# Substitutions in a minibinder against the copper chaperone PCu(A)C

The target is the copper chaperone PCu(A)C from Pseudomonadota.

Target sequence: MWRKLFCVSLLLAGNAWAGANDVIVDKVWLRESVPGQTSVTVQMNLTVNKAARLLSVSSPVAAAGEIQDVVMRKGKLQTGKVDSIRLNAHSTTLFGTRGMYLALVGLKQPLNAGDHIPLSLVLESGGKTFTVDTSAEVRALELSYQHYNDPTVKDHR

Starting binder: SLSEEEKLIIKAVKKSISALENKKPKNKKEAIKELEKLINKLAKFDSDTAFQFALESLVTVEQVKAE

A model of the two together, with the target as the first chain:
């Protein structure tokens, strides 16, 4: 009796895991803030199995979140807020690497290296909206994207 | 990893942002103009870390200008 119930639960869990997770969020991080800093950008890899749109980003640590498109025009860095971003099926969208950024604006408190910041993403797919919750790691400035220890790079602020 | 020049510019940008928000300089427009020059210089390095920091700083400057 108990073995049959366990087998059924395992099958249901397997199906739910395979079919329910159309969105994979990984490598979610941001840099520690300095005194007086009120905005931060979020690094994130966002993979979808079905075409979707990212509608918003938010966190309780900030007044608002923005999706920003970034260009270098005539030697000047420029940003523009966009209302949403299309996510192509079976593709990973990279936020925070020269092109497209998620910004948290109006930070309510300093962000310290080692903290984990809750993030909420609102997506739309197939005419339905849904929320994906994740957590961003706050990293020190001396850490690289490769996550290895480099003692030669130290900020003396 | 960051070069020594990149670290110096980042330090100058951090100090300028802190002064802009905390000290309210008499020449706010000139302070913003000089800060934007440093941000654009930082954005031109072939370093994702420097570019990311330049962008974060620019977002902050744009919020300050809207105030």
């Amino acid at each position: 009796m108990w073995r049959k119930l366990f087998c059924v639960s395992l099958l249901l869990a397997g199906n739910a895991w395979a079919g329910a997770n159309d969105v994979i969020v990984d490598k979610v991080w941001l840099r520690e803030s300095v005194p007086g800093q009120t905005s931060v950008t979020v690094q994130m890899n966002l993979t979808v199995n079905k075409a979707a749109r990212l509608l918003s980003v938010s966190s309780p640590v900030a007044a608002a979140g923005e999706i920003q498109d970034v260009v270098m025009r005539k030697g000047k860095l420029q940003t523009g807020k966009v209302d949403s971003i299309r996510l192509n099926a079976h593709s990973t969208t990279l936020f925070g690497t020269r092109g497209m950024y998620l910004a948290l604006v109006g930070l309510k408190q300093p962000l310290n290296a080692g903290d984990h910041i809750p993030l909420s993403l609102v997506l739309e797919s197939g005419g339905k909206t849904f929320t994906v919750d994740t957590s961003a790691e706050v990293r020190a400035l001396e850490l690289s994207y490769q996550h290895y220890n480099d003692p030669t790079v130290k900020d003396h602020r | 990893s960051l070069s020594e020049e990149e670290k110096l510019i980042i330090k100058a940008v951090k100090k300028s942002i802190s002064a802009l928000e905390n000290k309210k300089p008499k020449n706010k427009k000139e302070a913003i103009k000089e800060l934007e020059k440093l941000i654009n210089k930082l954005a031109k390095f072939d370093s994702d870390t420097a570019f990311q920091f330049a962008l974060e700083s620019l977002v902050t400057v744009e919020q300050v200008k809207a105030e």

All structures and outcomes here are computational predictions, untested at the bench.

## Round 1: K44Y

Lys44, in binder helix 2, rests against target Met72 and Gly75. With tyrosine there, computed binding goes down, and the starting design remains the incumbent. The variant cannot be placed reliably, perhaps because a rigid ring fits this spot poorly.

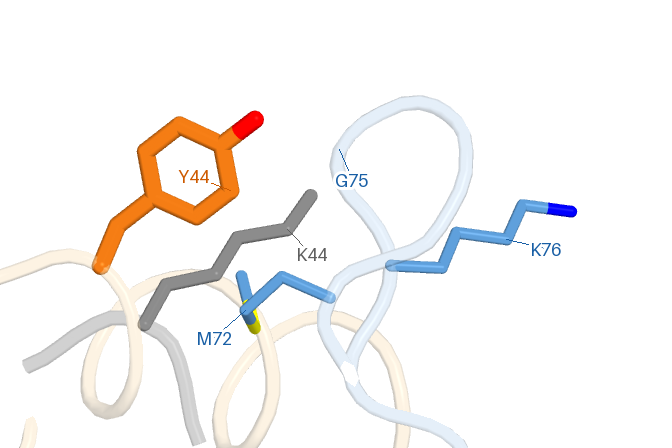
K44Y beside target Met72, Gly75 and Lys76, with the old side chain gray, the new one orange and target residues blue. Throughout, dashed lines are the polar contacts of just the one model drawn; the text goes by what most predictions agree on, which may be fewer bonds.

## Round 2: E56D

Glu56, in binder helix 3, touches and hydrogen-bonds to target Thr41. Aspartate is expected to help greatly, and this design becomes the incumbent.

Asp56 keeps that bond, adds one to the Thr41 backbone and meets target Val40. Elsewhere, binder Ile17, Ser18 and Thr60 engage the target loop from Pro35 to Gln37, although binder Asp48 loses its salt bridge to target Arg98. Carrying the same charge on a shorter arm probably lets the binder sit closer.

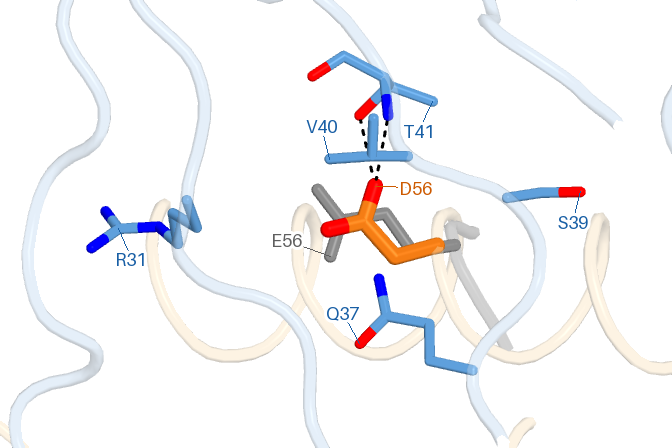
E56D with target Ser39, Val40 and Thr41.

## Round 3: A43I

Ala43, in binder helix 2, lies against target Leu77. Isoleucine sends computed binding down sharply and is discarded. No dependable complex emerges; the likely problem is a branched side chain in a space suited to a methyl group.

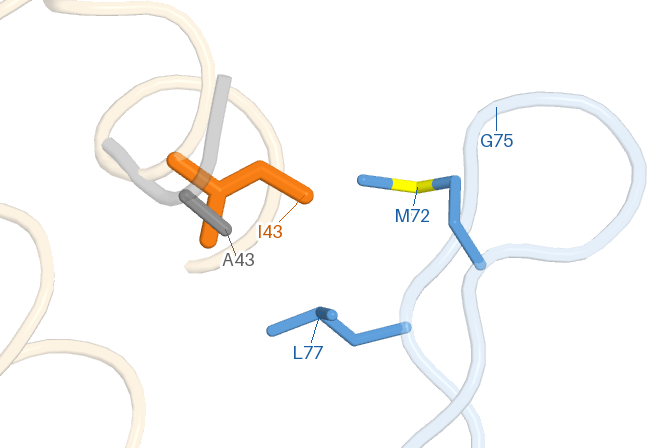
A43I near target Met72, Gly75 and Leu77.

## Round 4: L2V/I39T/V59I

Binder Leu2, in a loop, grazes target Glu142 and Leu143. Ile39 in helix 2 brushes target Leu77, and Val59 in helix 3 contacts target Ser39. Together the substitutions are expected to hurt badly, so the incumbent stays. The binding mode becomes uncertain, and the loss cannot be assigned to any one change.

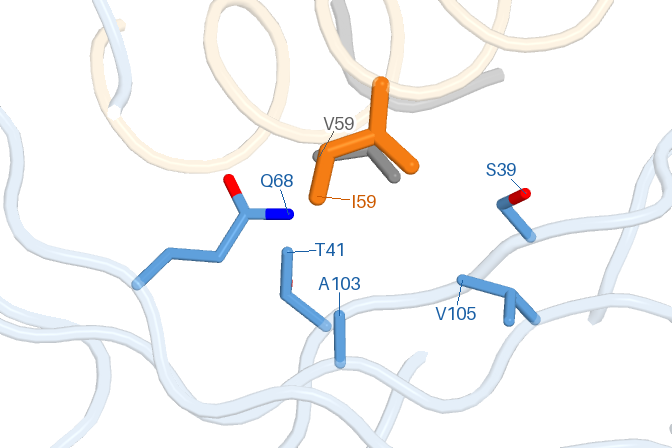
V59I among target Ser39, Gln68 and Val105.

## Round 5: A43Y/L55I/Q63M

Binder Ala43 touches target Leu77. On helix 3, Leu55 nestles among target Thr41, Val70, Leu77 and Tyr101, while Gln63 meets target Val105. Computed binding drops steeply, and the set is dropped. There is no credible pose to inspect. Crowding at binder position 43 would agree with round 3, but the other substitutions may contribute.

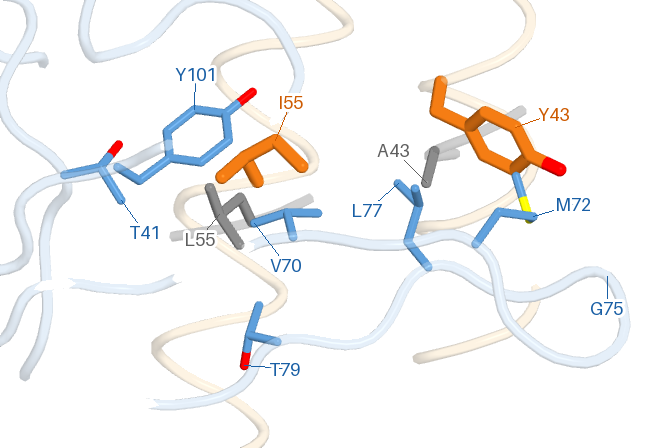
L55I and A43Y with target Val70, Met72, Leu77 and Tyr101.

## Round 6: E4L

Glu4, in binder helix 1, has no consistent partner on the target. Leucine leaves computed binding essentially unchanged and is not kept. It finds no steady contact either, so its hydrophobic surface presumably goes unused.

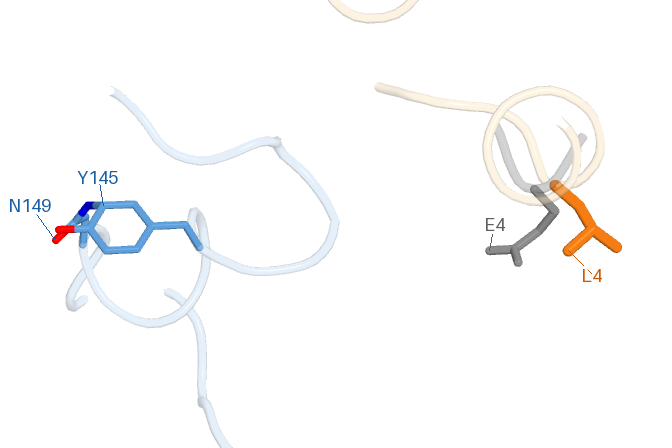
E4L with target Tyr145 and Asn149.

## Round 7: Q52H

Gln52, in binder helix 3, hydrogen-bonds to target Arg31 and Gln43. Histidine is expected to hurt, so glutamine stays. The ring only skims target Trp29, Arg31, Thr41 and Gln43, and the hydrogen bonds disappear. Glutamine's flexible amide can donate and accept at once, apparently with a reach and geometry that histidine cannot match.

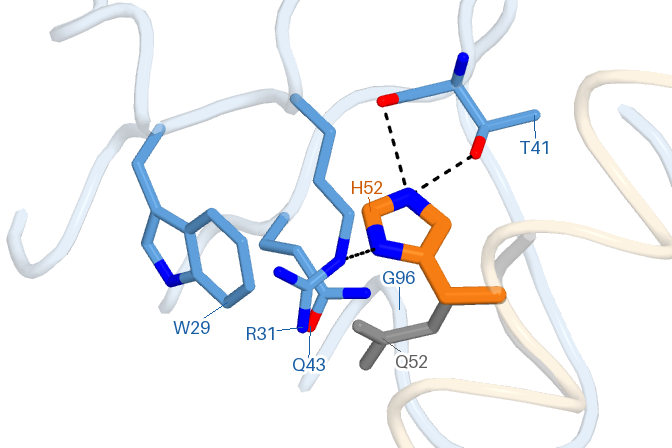
Q52H among target Trp29, Arg31, Thr41 and Gln43.

## Round 8: D56T

Binder Asp56 touches target Val40 and bonds to the side chain and backbone of target Thr41. With threonine, computed binding falls a long way, and the incumbent holds. The model finds no convincing placement. A short, neutral hydroxyl probably cannot reproduce the carboxylate's hydrogen bonds.

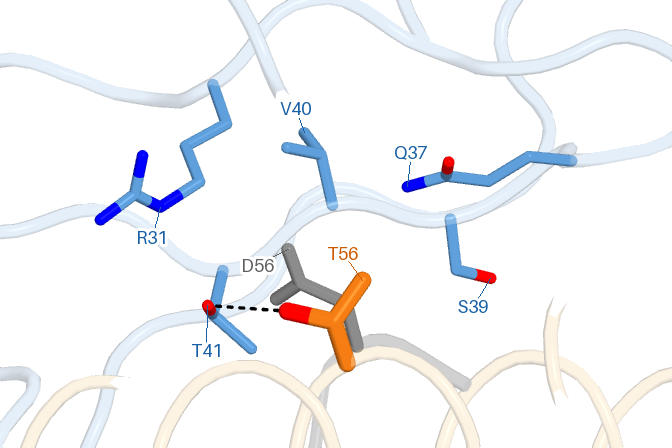
D56T beside target Ser39, Val40 and Thr41.

## Round 9: L55V

Binder Leu55 contacts target Thr41, Val70, Leu77 and Tyr101. Trimming it to valine raises computed binding, giving a new incumbent. Val55 still meets target Val70 and Tyr101, and binder Leu58 now reaches target Thr79. The smaller side chain may let helix 3 settle against the target strands while preserving hydrophobic contact.

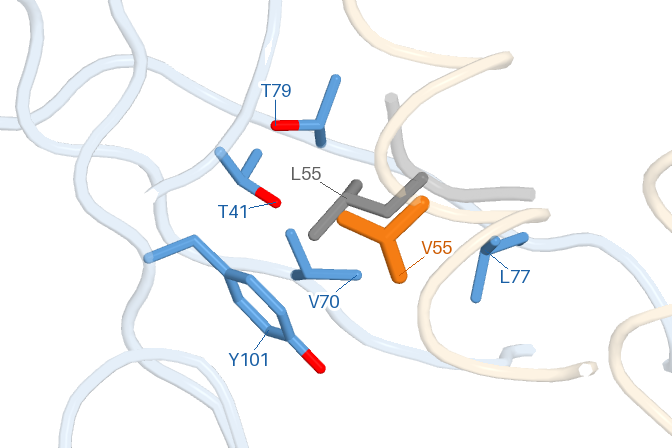
L55V with target Val70, Leu77, Thr79 and Tyr101.

## Round 10: I10V/K44I/D56A

Binder Ile10, in helix 1, has no stable target contact, Lys44 touches target Gly75, and Asp56 bonds to target Thr41. The combination is expected to hurt and is set aside.

Val10 picks up target Leu143, Ile44 just brushes target Met72, and Ala56 retains only glancing contacts. Losing the Thr41 hydrogen bonds is the most plausible cause, though this round does not isolate it.

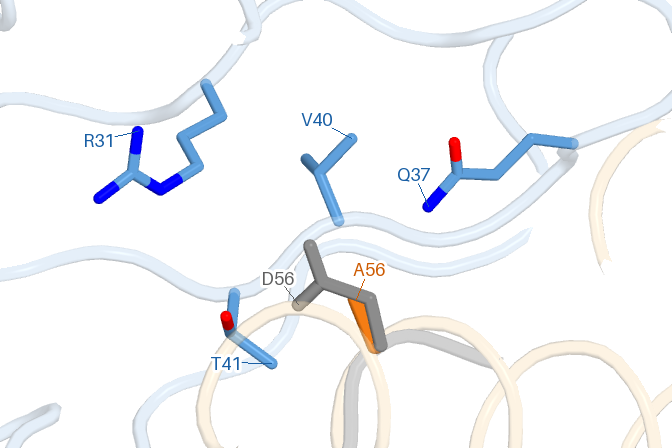
D56A near target Gln37, Val40 and Thr41.

## Round 11: K44S

Binder Lys44 leans on target Gly75. Serine makes little difference to computed binding, so lysine remains. Ser44 has only a faint contact with target Met72, while binder Lys7, Glu21 and Phe51 gain contacts elsewhere. The charge seems dispensable, suggesting that tyrosine's trouble in round 1 is its bulk.

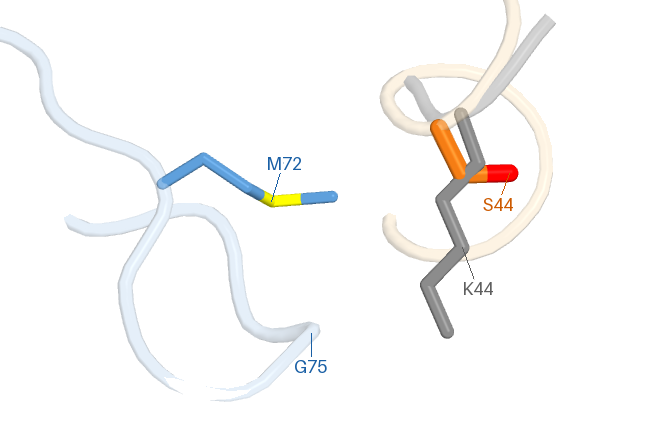
K44S beside target Met72 and Gly75.

## Round 12: V59N

Binder Val59 sits against target Ser39. Computed binding goes up with asparagine, which joins the incumbent. Asn59 hydrogen-bonds to target Gln68, and binder Ala43 and Lys44 meet target Met72, while binder Leu58 leaves target Thr79. An amide probably suits this partly polar patch because it can satisfy a partner that valine cannot.

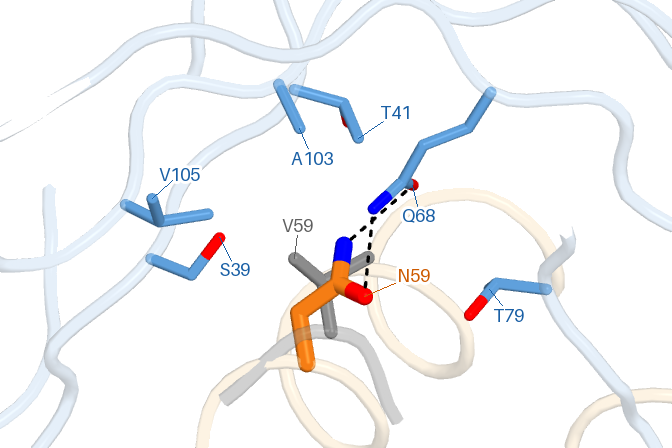
V59N among target Ser39, Gln68 and Thr79.

## Round 13: L58K

Leu58, in binder helix 3, lies along target Leu77 and Gln78. Lysine is expected to be roughly neutral and is not adopted. It keeps the Leu77 contact, presumably through its hydrocarbon stem, but loses Gln78. A new hydrogen bond from binder Asn59 to target Thr79 may offset that loss.

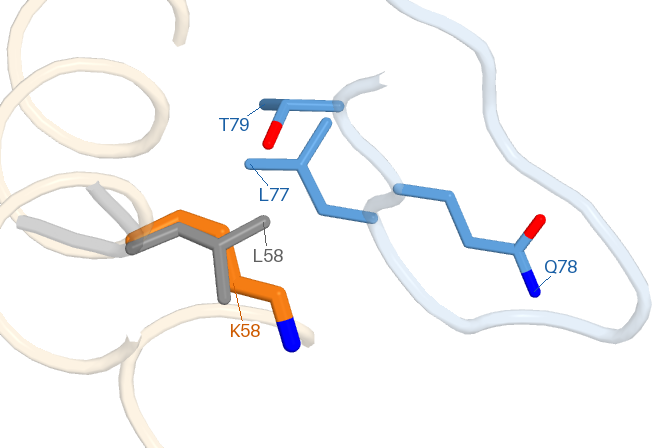
L58K alongside target Leu77, Gln78 and Thr79.

## Round 14: A43Q/D56Q/T60R

Binder Ala43 touches target Met72 and Leu77, and Asp56 engages target Val40 and Thr41. Thr60, in helix 3, contacts target Gln37 and bonds to the backbone of target Thr38 and Ser39. Computed binding plunges, leaving the incumbent in place.

No trustworthy complex is predicted. Each substitution enlarges a closely engaged residue, so crowding and broken hydrogen bonds are both plausible.

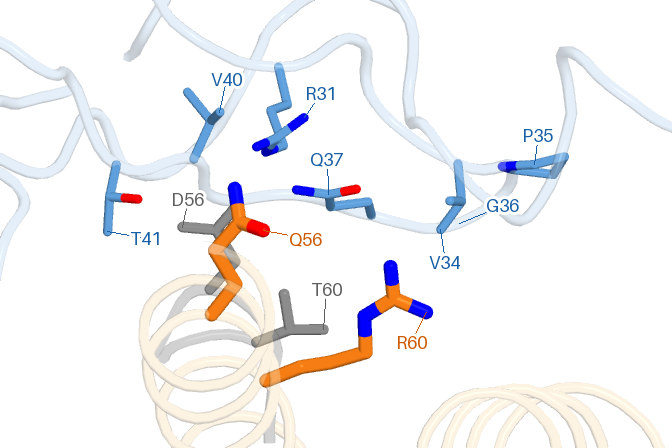
D56Q and T60R with target Gly36, Gln37, Val40 and Thr41.

## Round 15: K11L/K14H/F51W

On binder helix 1, Lys11 grazes target Leu143 and Lys14 contacts target Val34. Phe51, on helix 3, lies against target Val70, Leu77, Arg98 and Tyr101. This set is expected to help, and all of it is carried forward.

Leu11 now rests on target Leu143, and His14 spans target Val34 and Leu141. Trp51 gives up target Arg98 but adds Val71 and Met72, as binder Ala43 and Lys44 lose their hold on that methionine. Broader hydrophobic coverage is a reasonable explanation, although no single substitution can take the credit.

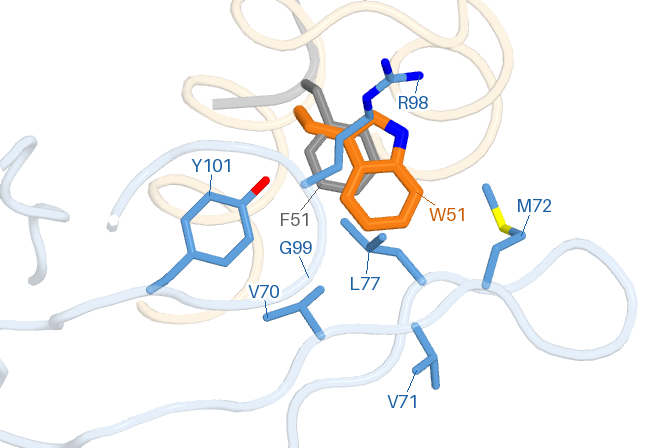
F51W among target Val70, Val71, Met72, Leu77 and Tyr101.

## Round 16: F53I

Phe53, in binder helix 3, touches target Arg31, Leu141 and Leu143. Computed binding holds about level with isoleucine, so the incumbent stands. Ile53 keeps only Arg31, while binder Lys7 reaches target Leu143 and binder Leu11 reaches target Tyr148. Helix 1 may be compensating for the missing ring.

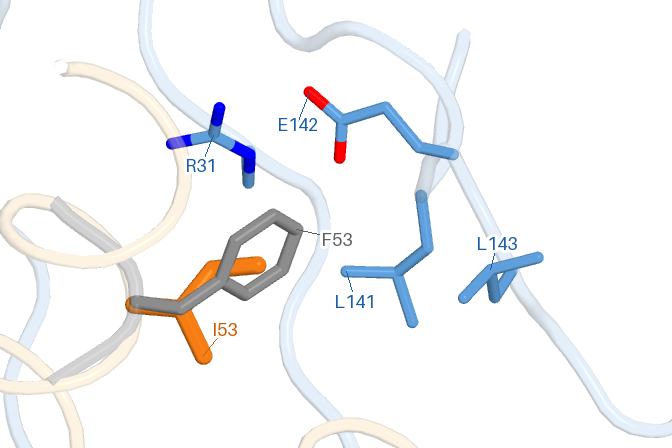
F53I near target Arg31, Leu141 and Leu143.

## Round 17: K7Q/D48E/F53I

Binder Lys7, in helix 1, skims target residues Glu142 to Ser144. On helix 3, Asp48 meets target Thr97, and Phe53 contacts target Arg31, Leu141 and Leu143. The set is expected neither to help nor to hurt appreciably, and is not kept.

Gln7 hydrogen-bonds to target Ser144 and the Tyr145 backbone, but Glu48 makes only weak contact and Ile53 loses target Leu143. Gains and losses may cancel, and exposed hydrogen bonds often add little because they replace bonds to water.

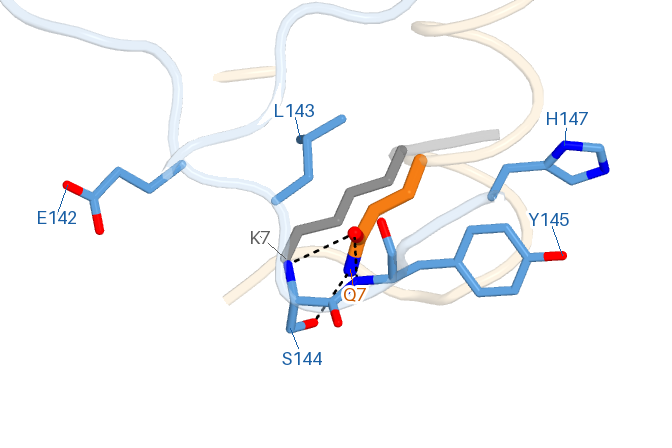
K7Q beside target Leu143, Ser144 and Tyr145.

## The resulting design

The best design is the incumbent from round 15, carrying K11L/K14H/F51W/L55V/E56D/V59N. Its computed binding is far above that of the start, and its interface is predicted with confidence.

Final sequence: SLSEEEKLIILAVHKSISALENKKPKNKKEAIKELEKLINKLAKFDSDTAWQFAVDSLNTVEQVKAE

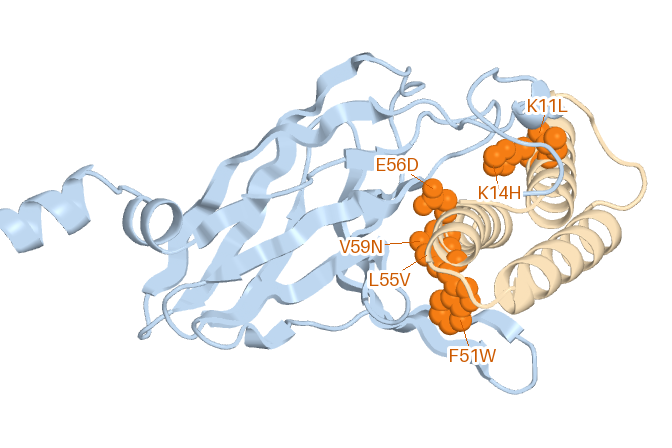
The final complex, with the target pale blue, the binder pale orange and side chains that differ from the start as orange spheres.

## What this target wants

The predictions favor precisely sized polar side chains along binder helix 3. Aspartate at 56, bonded to target Thr41, has the clearest support. Glutamine at 52 pairs with target Arg31 and Gln43, and asparagine at 59 with target Gln68. Binder Thr60 also bonds to the target backbone, though it is never varied alone.

Beside these, the models prefer a compact valine at 55 against target Val70 and Tyr101, and alanine at 43 against target Leu77. Binder Trp51, Leu11 and His14 are favored as a group, with the tryptophan covering the target's Val70 to Met72 stretch and the others meeting target Val34, Leu141 and Leu143.

Binder positions 4, 44, 53 and 58 each tolerate a change without a predicted gain. The predictions argue against extra bulk at 43, tyrosine at 44, histidine at 52 and giving up the aspartate at 56.